# Exploring a minibinder against a Sharpea azabuensis helix-turn-helix protein

The target is a helix-turn-helix protein from Sharpea azabuensis.

Target sequence: MFYFRSNIVLLMNQNDLSLRGLSREAGISRTSIRNILKLEDFSNVTLGSAIKLSEYFDISLDDLLYRDLGKD

Starting binder sequence: SDDDDDDDDDDDLDADELADFRDFADALRYIIRAVSGGASPRSLSTAATILRILLQRYPPVRYQRLLDRFQRRNPDEVDRVLRALAEAEAIIAQ

Folding the sequences together gives this model.
Amino acid sequence: MFYFRSNIVLLMNQNDLSLRGLSREAGISRTSIRNILKLEDFSNVTLGSAIKLSEYFDISLDDLLYRDLGKD
Amino acid sequence: SDDDDDDDDDDDLDADELADFRDFADALRYIIRAVSGGASPRSLSTAATILRILLQRYPPVRYQRLLDRFQRRNPDEVDRVLRALAEAEAIIAQ
């Protein structure tokens, strides 16, 4: 049900973004991105970082967190 | 000396409490913008999700304390906050 990590990995690959590149483009720290990529749950991810990613990729946070974008 | 509880101010918050308040405030400001600005269905969906997460992260007493602090620091936004939260709650209830 929770797809945040896999969706961010997918979106980075689709846009040829490195961890540093995403950090620069979305305006979030590399530490925040590392946490997203390491963690299976959302409990330690700041809402500010999640909001910035939703805005950068132009995807609702609901879809970004709970929809498997790899199956679209 | 008296009933003066200045300890509710930010200068008495530890680093974890301040980080929680800053993240709460960022999230709340998003909800206000999404509801107030003629927001798209995507933005309203995001606002409802953020509210759902806030209600899951913070027990009711702590949630209310964070909300009260935001309103004290932003008295000119109190009506916007109340309207935005009512709208986001209505979306969650769907």
């Amino acid at each position: 049900m929770f797809y945040f990590r896999s969706n961010i990995v997918l979106l980075m690959n689709q846009n040829d973004l490195s961890l540093r590149g995403l950090s620069r483009e979305a305006g979030i720290s590399r530490t925040s991105i590392r946490n997203i990529l390491k963690l299976e749950d959302f409990s330690n991810v700041t809402l500010g970082s999640a909001i910035k990613l939703s805005e950068y990729f132009d995807i609702s946070l609901d879809d970004l967190l709970y929809r498997d974008l790899g199956k679209d | 000396s008296d009933d003066d509880d200045d300890d509710d101010d930010d200068d008495d918050l530890d680093a974890d409490e301040l980080a929680d308040f800053r993240d709460f405030a960022d999230a709340l400001r998003y909800i206000i913008r999404a509801v107030s600005g003629g927001a798209s269905p995507r933005s309203l969906s995001t606002a409802a999700t953020i509210l759902r997460i806030l209600l899951q992260r913070y027990p009711p007493v702590r949630y209310q304390r964070l909300l009260d602090r935001f309103q004290r620091r932003n008295p000119d936004e109190v009506d916007r906050v109340l309207r935005a939260l009512a709208e986001a709650e209505a979306i969650i209830a769907q």

All structures and outcomes here are predictions from a structural model, plausible but untested by experiment.

## 1. What does D23N/Y30E/I50V/L54Q do to the starting design?

The variant ranks far worse than its parent, the starting design, and cannot be placed reliably on the target. In the parent, binder D23 hydrogen-bonds to the backbone of target L47 and G48. Binder L54 rests against target L47, binder I50 against target I51 and L61, and binder Y30 against target I51 and E55.

Glutamine brings a polar group to a hydrophobic contact, and glutamate could repel the target's E55. Either might hurt, but the replacements cannot be judged separately.

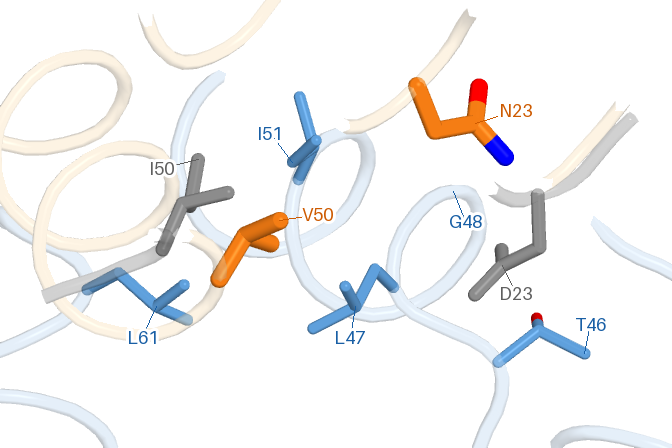
D23N and I50V on the parent's pose near target T46, L47, G48, I51 and L61, with old side chains gray, new ones orange and target residues blue. Here and below, any dashes link polar atoms that lie close in one sampled model; the text goes by what most predictions agree on, which may be fewer bonds.

## 2. How does R57L fare?

It ranks far worse, and its position on the target becomes uncertain. The parent's R57, on binder helix 3, hydrogen-bonds to the backbone of target F42 and V45. Arginine is long and carries donors suited to exposed carbonyl oxygens, whereas leucine's side chain has none. Since this is the only replacement, those bonds probably help anchor the binder.

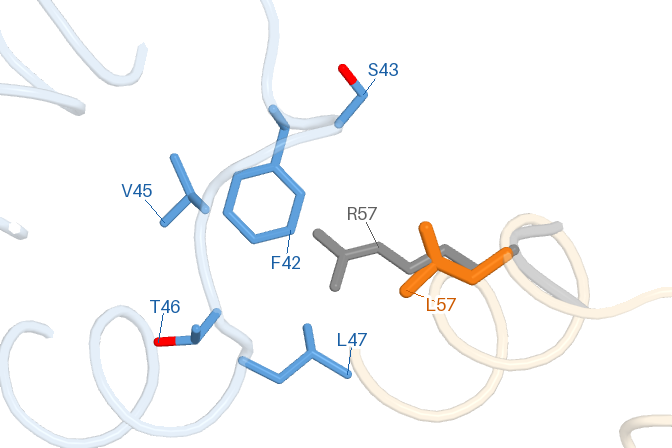
R57L on the parent's pose, beside target F42, S43 and V45.

## 3. What comes of Y58F?

The result is a worse ranking. Position 58 lies in a binder loop, and neither aromatic residue keeps contact with the target. Elsewhere, however, binder R33 loses its salt bridge to target E55, and binder T46 loses its hydrogen bond to the backbone of target L61. The tyrosine hydroxyl may support the binder's own shape, affecting the interface indirectly.

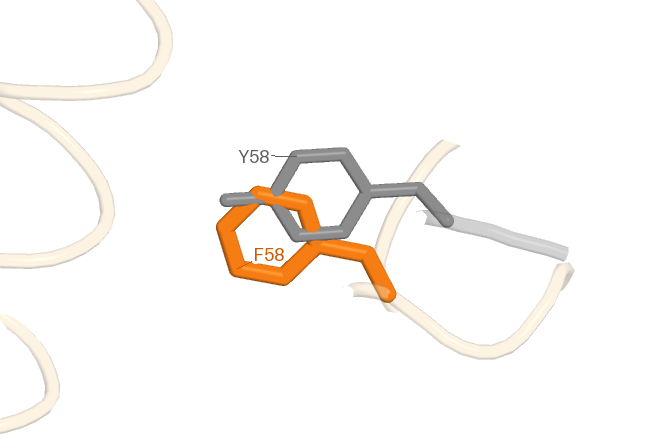
Y58F, with no target residue near enough to draw.

## 4. What is the effect of D2E?

The variant ranks about the same, so the starting design remains the parent. This position is in the binder's acidic N-terminal tail and has no lasting contact with the target before or after. Glutamate keeps the charge and adds just one carbon, which fits the lack of effect.

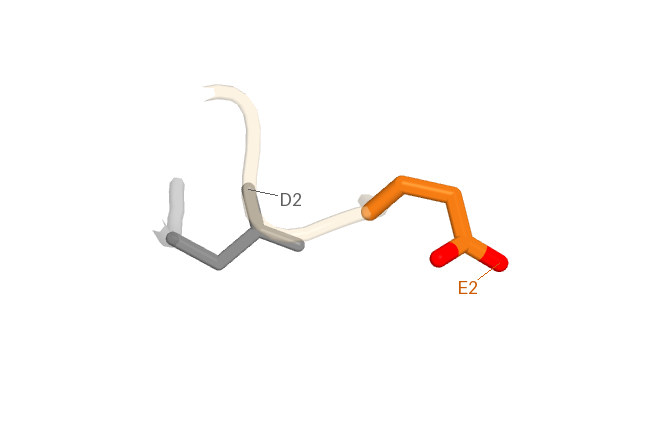
D2E, with the old binder laid onto the new pose and no target residue close enough to show.

## 5. Where does A27E/R42K/L54G lead?

This combination ranks far worse and yields no dependable binding arrangement. In the parent, binder A27 and L54 both touch target L47, while binder R42 lies along target D58 and S60 and forms a salt bridge with D58.

Lysine preserves the positive charge, but the other replacements put a carboxylate beside the target's leucine and remove a side chain that covers it. Glycine also tends to destabilize helices. Disruption around target L47 is a reasonable, though unproven, explanation.

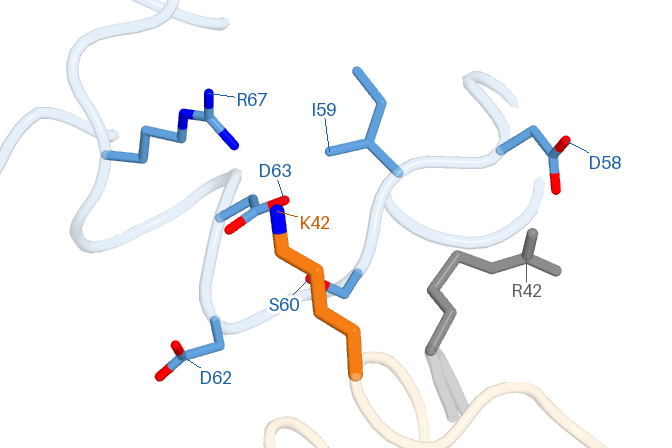
R42K on the parent's pose, near target D58, S60 and D63.

## 6. What happens with D26A/P41E/S43R/D76E?

The variant ranks better and becomes the parent. Binder S43 had no regular partner, but R43 forms a salt bridge with target E55. Binder A26 only grazes target G48 and I51, much as D26 grazed I51, and binder positions 41 and 76 stay out of contact.

Binder Y30 also gains a hydrogen bond to target E55. In exchange, binder R33 gives up its bridge to E55, binder T49 its hydrogen bond to target D62, and binder I50 its contact with target L61. The new charge pair may explain the gain, but no variant isolates it.

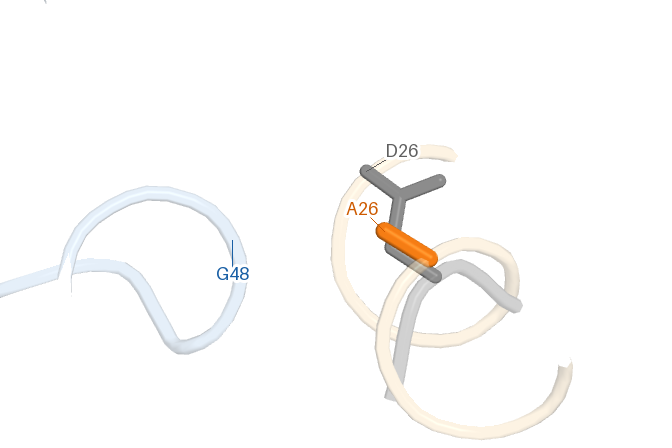
D26A beside target G48.

## 7. How does D23Y/Y30R/R42Y/I50L compare?

It ranks far worse, with no trustworthy placement. Binder R42 now bridges to both E55 and D58 of the target in the parent, and tyrosine cannot supply that charge. At binder position 23, a bulky ring replaces the small carboxylate that bonds to the target backbone. The replacements at 30 and 50 also reshape the side chains touching target I51, so several causes are possible.

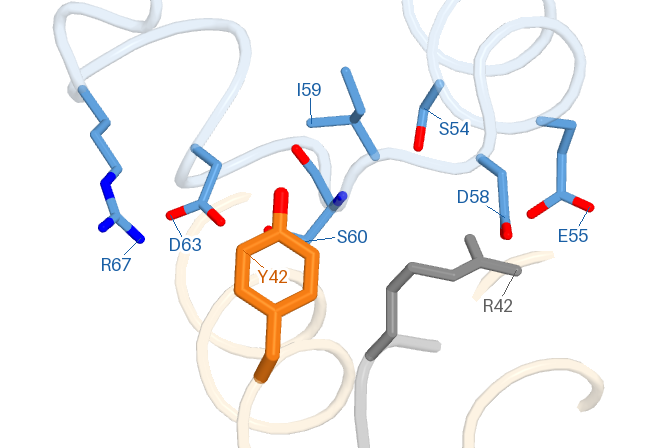
R42Y on the parent's pose, near target E55, D58 and S60.

## 8. What does D23Y/A26V/R57F bring?

These replacements rank far worse than the parent, and the model cannot settle on a complex. Binder D23 accepts hydrogen bonds from the target backbone at L47 and G48, while binder R57 donates them at F42 and V45. Aromatic rings are poor substitutes for either, and valine adds bulk near target G48 and I51. Losing the backbone bonds is a likely cause, consistent with R57L.

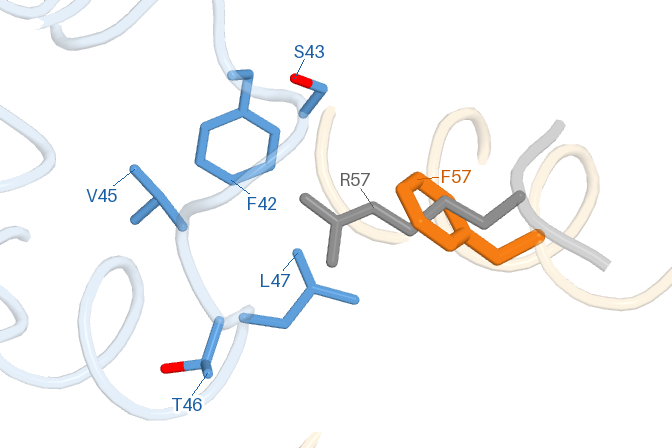
R57F on the parent's pose, beside target F42, S43 and V45.

## 9. What changes with S45R?

The variant ranks far better and is carried forward as the parent. Serine at this position on binder helix 3 only brushed target D62. Arginine lies against target S60 and D62, hydrogen-bonds to S60, and forms salt bridges with D62 and D63.

Its length and positive charge appear well matched to these neighboring aspartates. The gain belongs to this single replacement, and comes despite binder R57 losing its close fit against target F42.

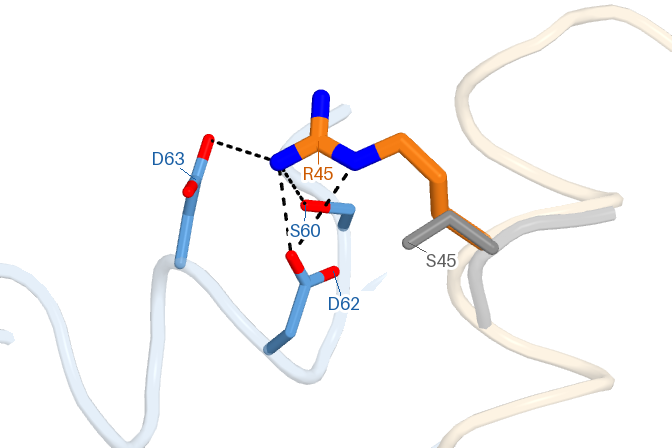
S45R with target S60, D62 and D63.

## 10. How does L44Q/I50V/R72E/I91R turn out?

The ranking is essentially unchanged, and the parent stays. Binder positions 44, 72 and 91 do not engage the target with either residue. At binder position 50, valine touches target I51 just as isoleucine did. A slightly smaller branched hydrophobic residue seems sufficient, suggesting that I50V was not the main problem in the first variant.

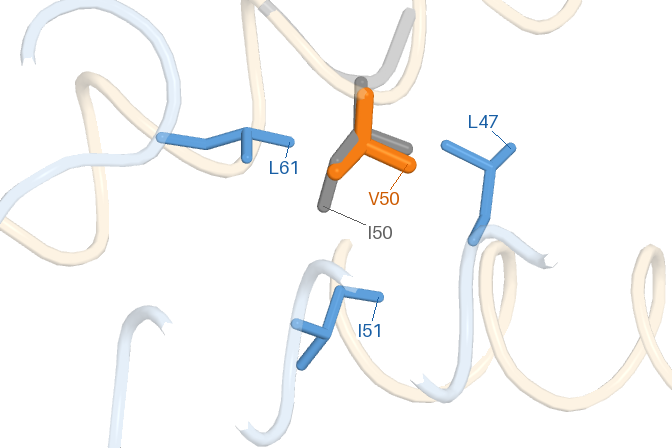
I50V near target L47, I51 and L61.

## 11. What follows from L28A?

This one ranks worse. Neither leucine nor alanine at this position on binder helix 2 makes a persistent target contact, so the contacts do not explain the result. Leucine may help hold the binder's helices together, with alanine leaving a gap.

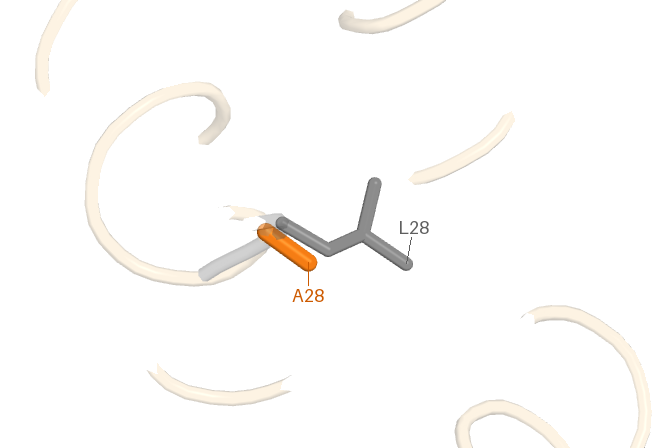
L28A, with no target residue within drawing range.

## 12. What is the outcome of A27S/I50V/R57Y?

The variant ranks far worse, and how it would sit on the target is unclear. Serine introduces a hydroxyl where binder A27 meets target L47. Tyrosine removes the arginine that bonds to the backbone of target F42 and V45 and touches target S43. Given the earlier tolerance of I50V and the result for R57L, R57Y is the leading suspect, although A27S may contribute.

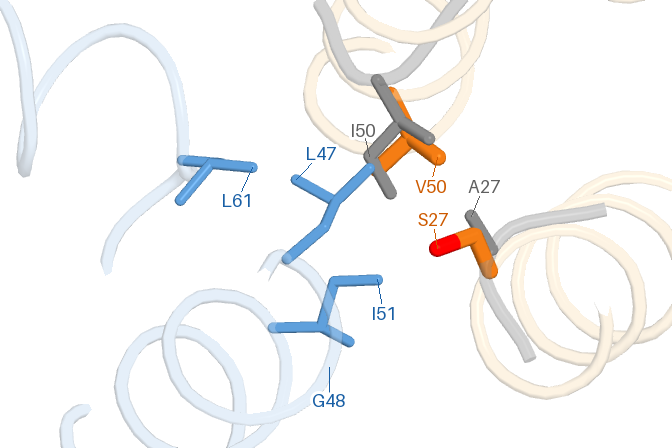
I50V and A27S near target L47, G48, I51 and L61.

## 13. What does D2E/A48M/I50V do?

It ranks better and takes over as the parent. Binder V50 keeps the contact with target I51, while binder E2 and M48 have no consistent target partners. Nearby, binder R42 settles against target E55 and binder T46 gains a hydrogen bond to target S54, although binder R45 loses its hydrogen bond to target S60.

D2E and I50V each appeared in a variant that left the ranking unchanged. Methionine may therefore be adjusting how helix 3 sits, but A48M is never tried alone.

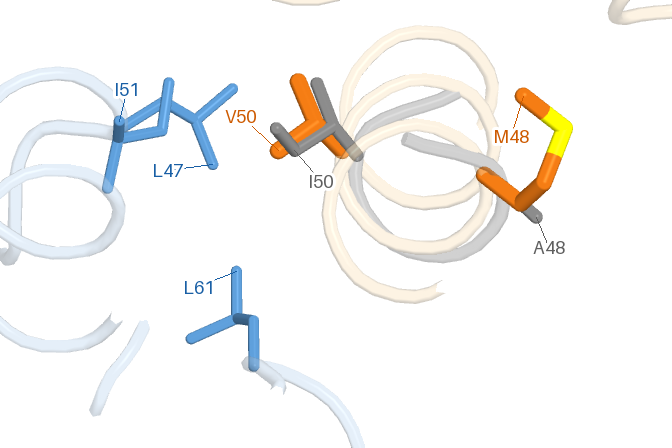
I50V and A48M, with target L47, I51 and L61.

## 14. How does R42Q/V50T/R57V perform?

The combination ranks far worse, leaving no credible docked structure. Glutamine cannot reproduce binder R42's salt bridges to target E55 and D58. Threonine resembles valine in shape but brings a hydroxyl to target I51. Valine at 57 lacks the reach and donors to bond to the target backbone. Any of these could contribute.

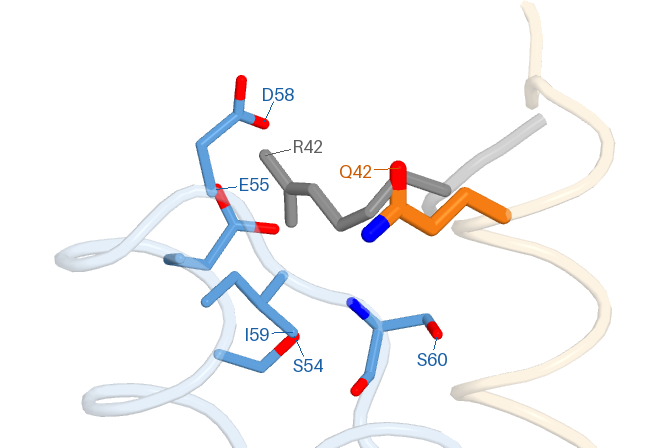
R42Q on the parent's pose, near target E55, D58 and S60.

## 15. What results from D23A/T46A/I53L/R57E?

Again the variant ranks far worse, and its placement is unresolved. In the parent, binder D23, T46 and R57 all hydrogen-bond to the target backbone, with T46 bonding at L61 and also to target S54. Alanine side chains cannot make such bonds, and glutamate is a poor partner for carbonyl oxygens. Leucine also changes the branching where binder I53 meets target F42 and L47, but the lost polar anchors seem the likelier cause.

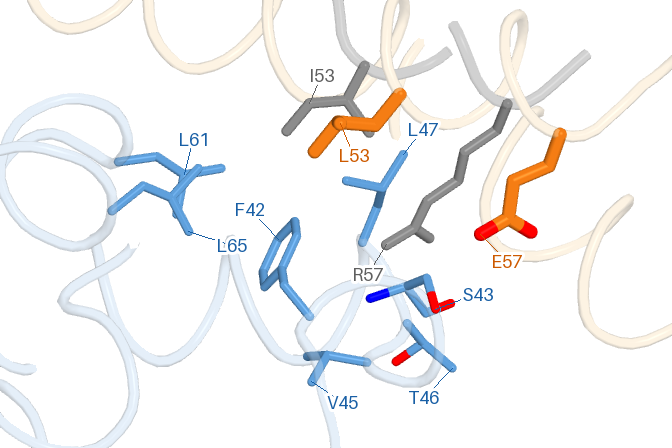
I53L and R57E on the parent's pose, near target F42, V45, L47 and L61.

## 16. What is the consequence of R42E?

This replacement ranks far worse. Binder R42 stretches along target E55, D58, I59 and S60, with salt bridges to E55 and D58. Glutamate loses these contacts and puts a negative charge close to target D63.

Binder Y30 and T46 also lose their hydrogen bonds to target E55 and S54, respectively, while binder T49 regains one to target D62. Exchanging attraction for repulsion on this acidic surface probably accounts for the drop.

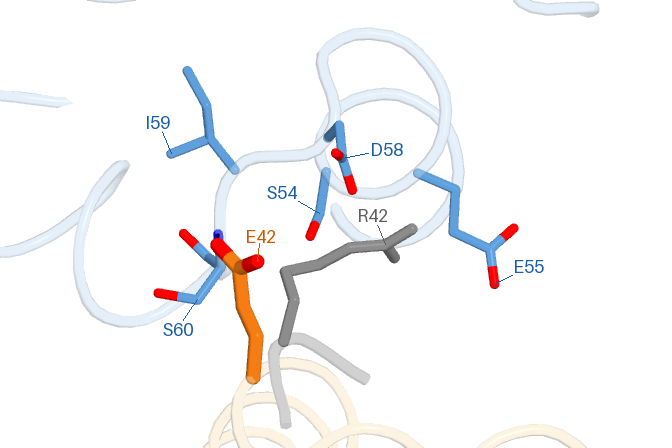
R42E with target E55, D58, I59 and S60.

## 17. Where does D23M/R43N/T49Y/V50M stand?

It ranks far worse, without a well-defined position on the target. Methionine gives up binder D23's backbone hydrogen bonds, and asparagine removes the charge that pairs binder R43 with target E55. Larger residues may also crowd the places where binder T49 meets target L61 and D62 and binder V50 meets target I51. Their separate effects remain unknown.

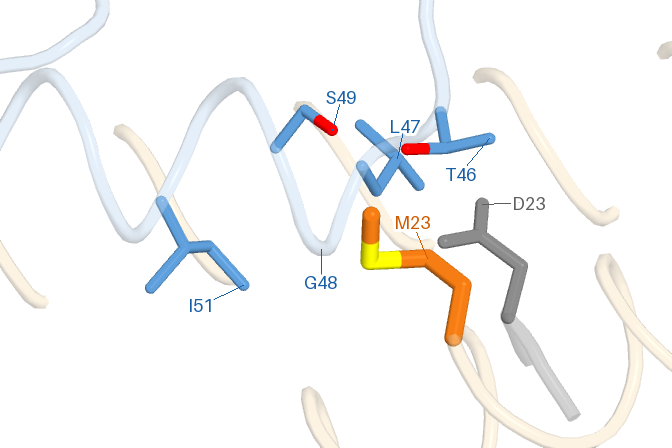
D23M on the parent's pose, beside target T46, L47 and G48.

## 18. What happens with Y30L/R42I/R43E/T46S?

The variant ranks worse, so the parent is kept. Binder L30 still touches target I51 but loses tyrosine's contact and hydrogen bond with target E55. Binder I42 stays against target D58 and S60 without salt bridges, and binder E43 no longer engages E55. Binder A27 also loses contact with target L47.

Binder S46 preserves threonine's interactions with target S54 and L61, so the lost polar contacts around target E55 and D58 are the more plausible cause. The drop is smaller than with R42E, perhaps because isoleucine adds no repelling charge at 42.

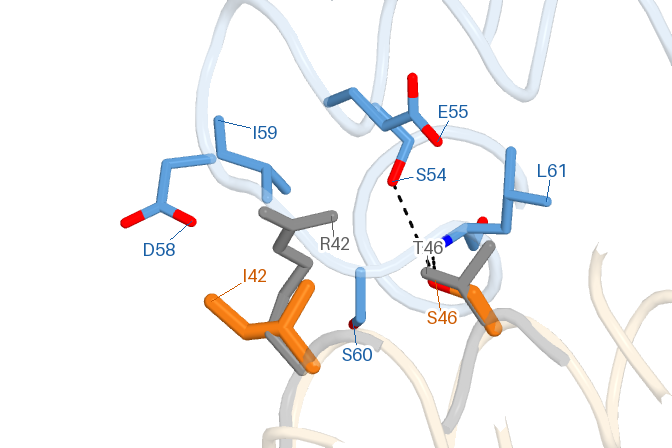
R42I and T46S near target S54, E55, D58, S60 and L61.

## Which design ranks best overall?

Variant 13 does, ranking far better than the start with a confidently predicted interface. It carries D2E/D26A/P41E/S43R/S45R/A48M/I50V/D76E, accumulated through variants 6, 9 and 13.

Final binder sequence: SEDDDDDDDDDDLDADELADFRDFAAALRYIIRAVSGGASERRLRTAMTVLRILLQRYPPVRYQRLLDRFQRRNPEEVDRVLRALAEAEAIIAQ

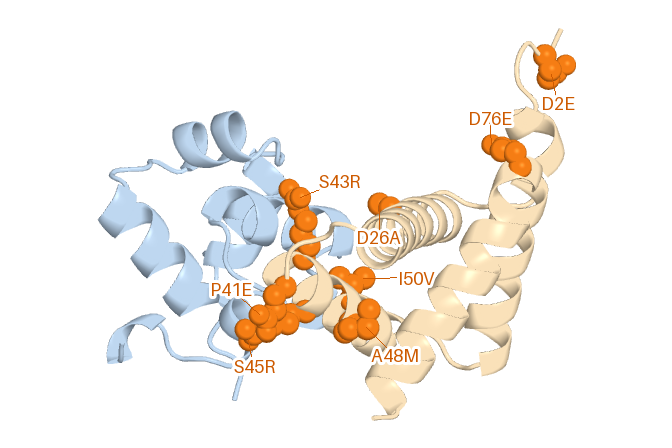
The final complex, with the target pale blue, the binder pale orange and side chains that differ from the start as orange spheres.

## What does this target want from a binder?

The predictions favor long, positively charged side chains facing the target's acidic residues. Binder R42 pairs with target E55 and D58, binder R43 with E55, and binder R45 with D62 and D63. Single replacements support positions 42 and 45 most directly.

They also favor polar anchors: arginine at binder 57 for the backbone of target F42 and V45, and a small hydroxyl-bearing residue at binder 46 for target S54 and L61. Aspartate at binder 23 suits the backbone of target L47 and G48, though it is only ever replaced alongside other residues.

The target's hydrophobic patch of F42, L47, I51 and L61 is covered by binder A27, Y30, T49, V50, I53 and L54. Valine or isoleucine serves at 50, and Y30 adds a hydrogen bond to target E55.

The predictions argue against a negative charge at binder 42, against replacing R57 and, less directly, against polar or bulky replacements over the hydrophobic patch. They also favor keeping binder L28 and Y58, which matter without steadily touching the target.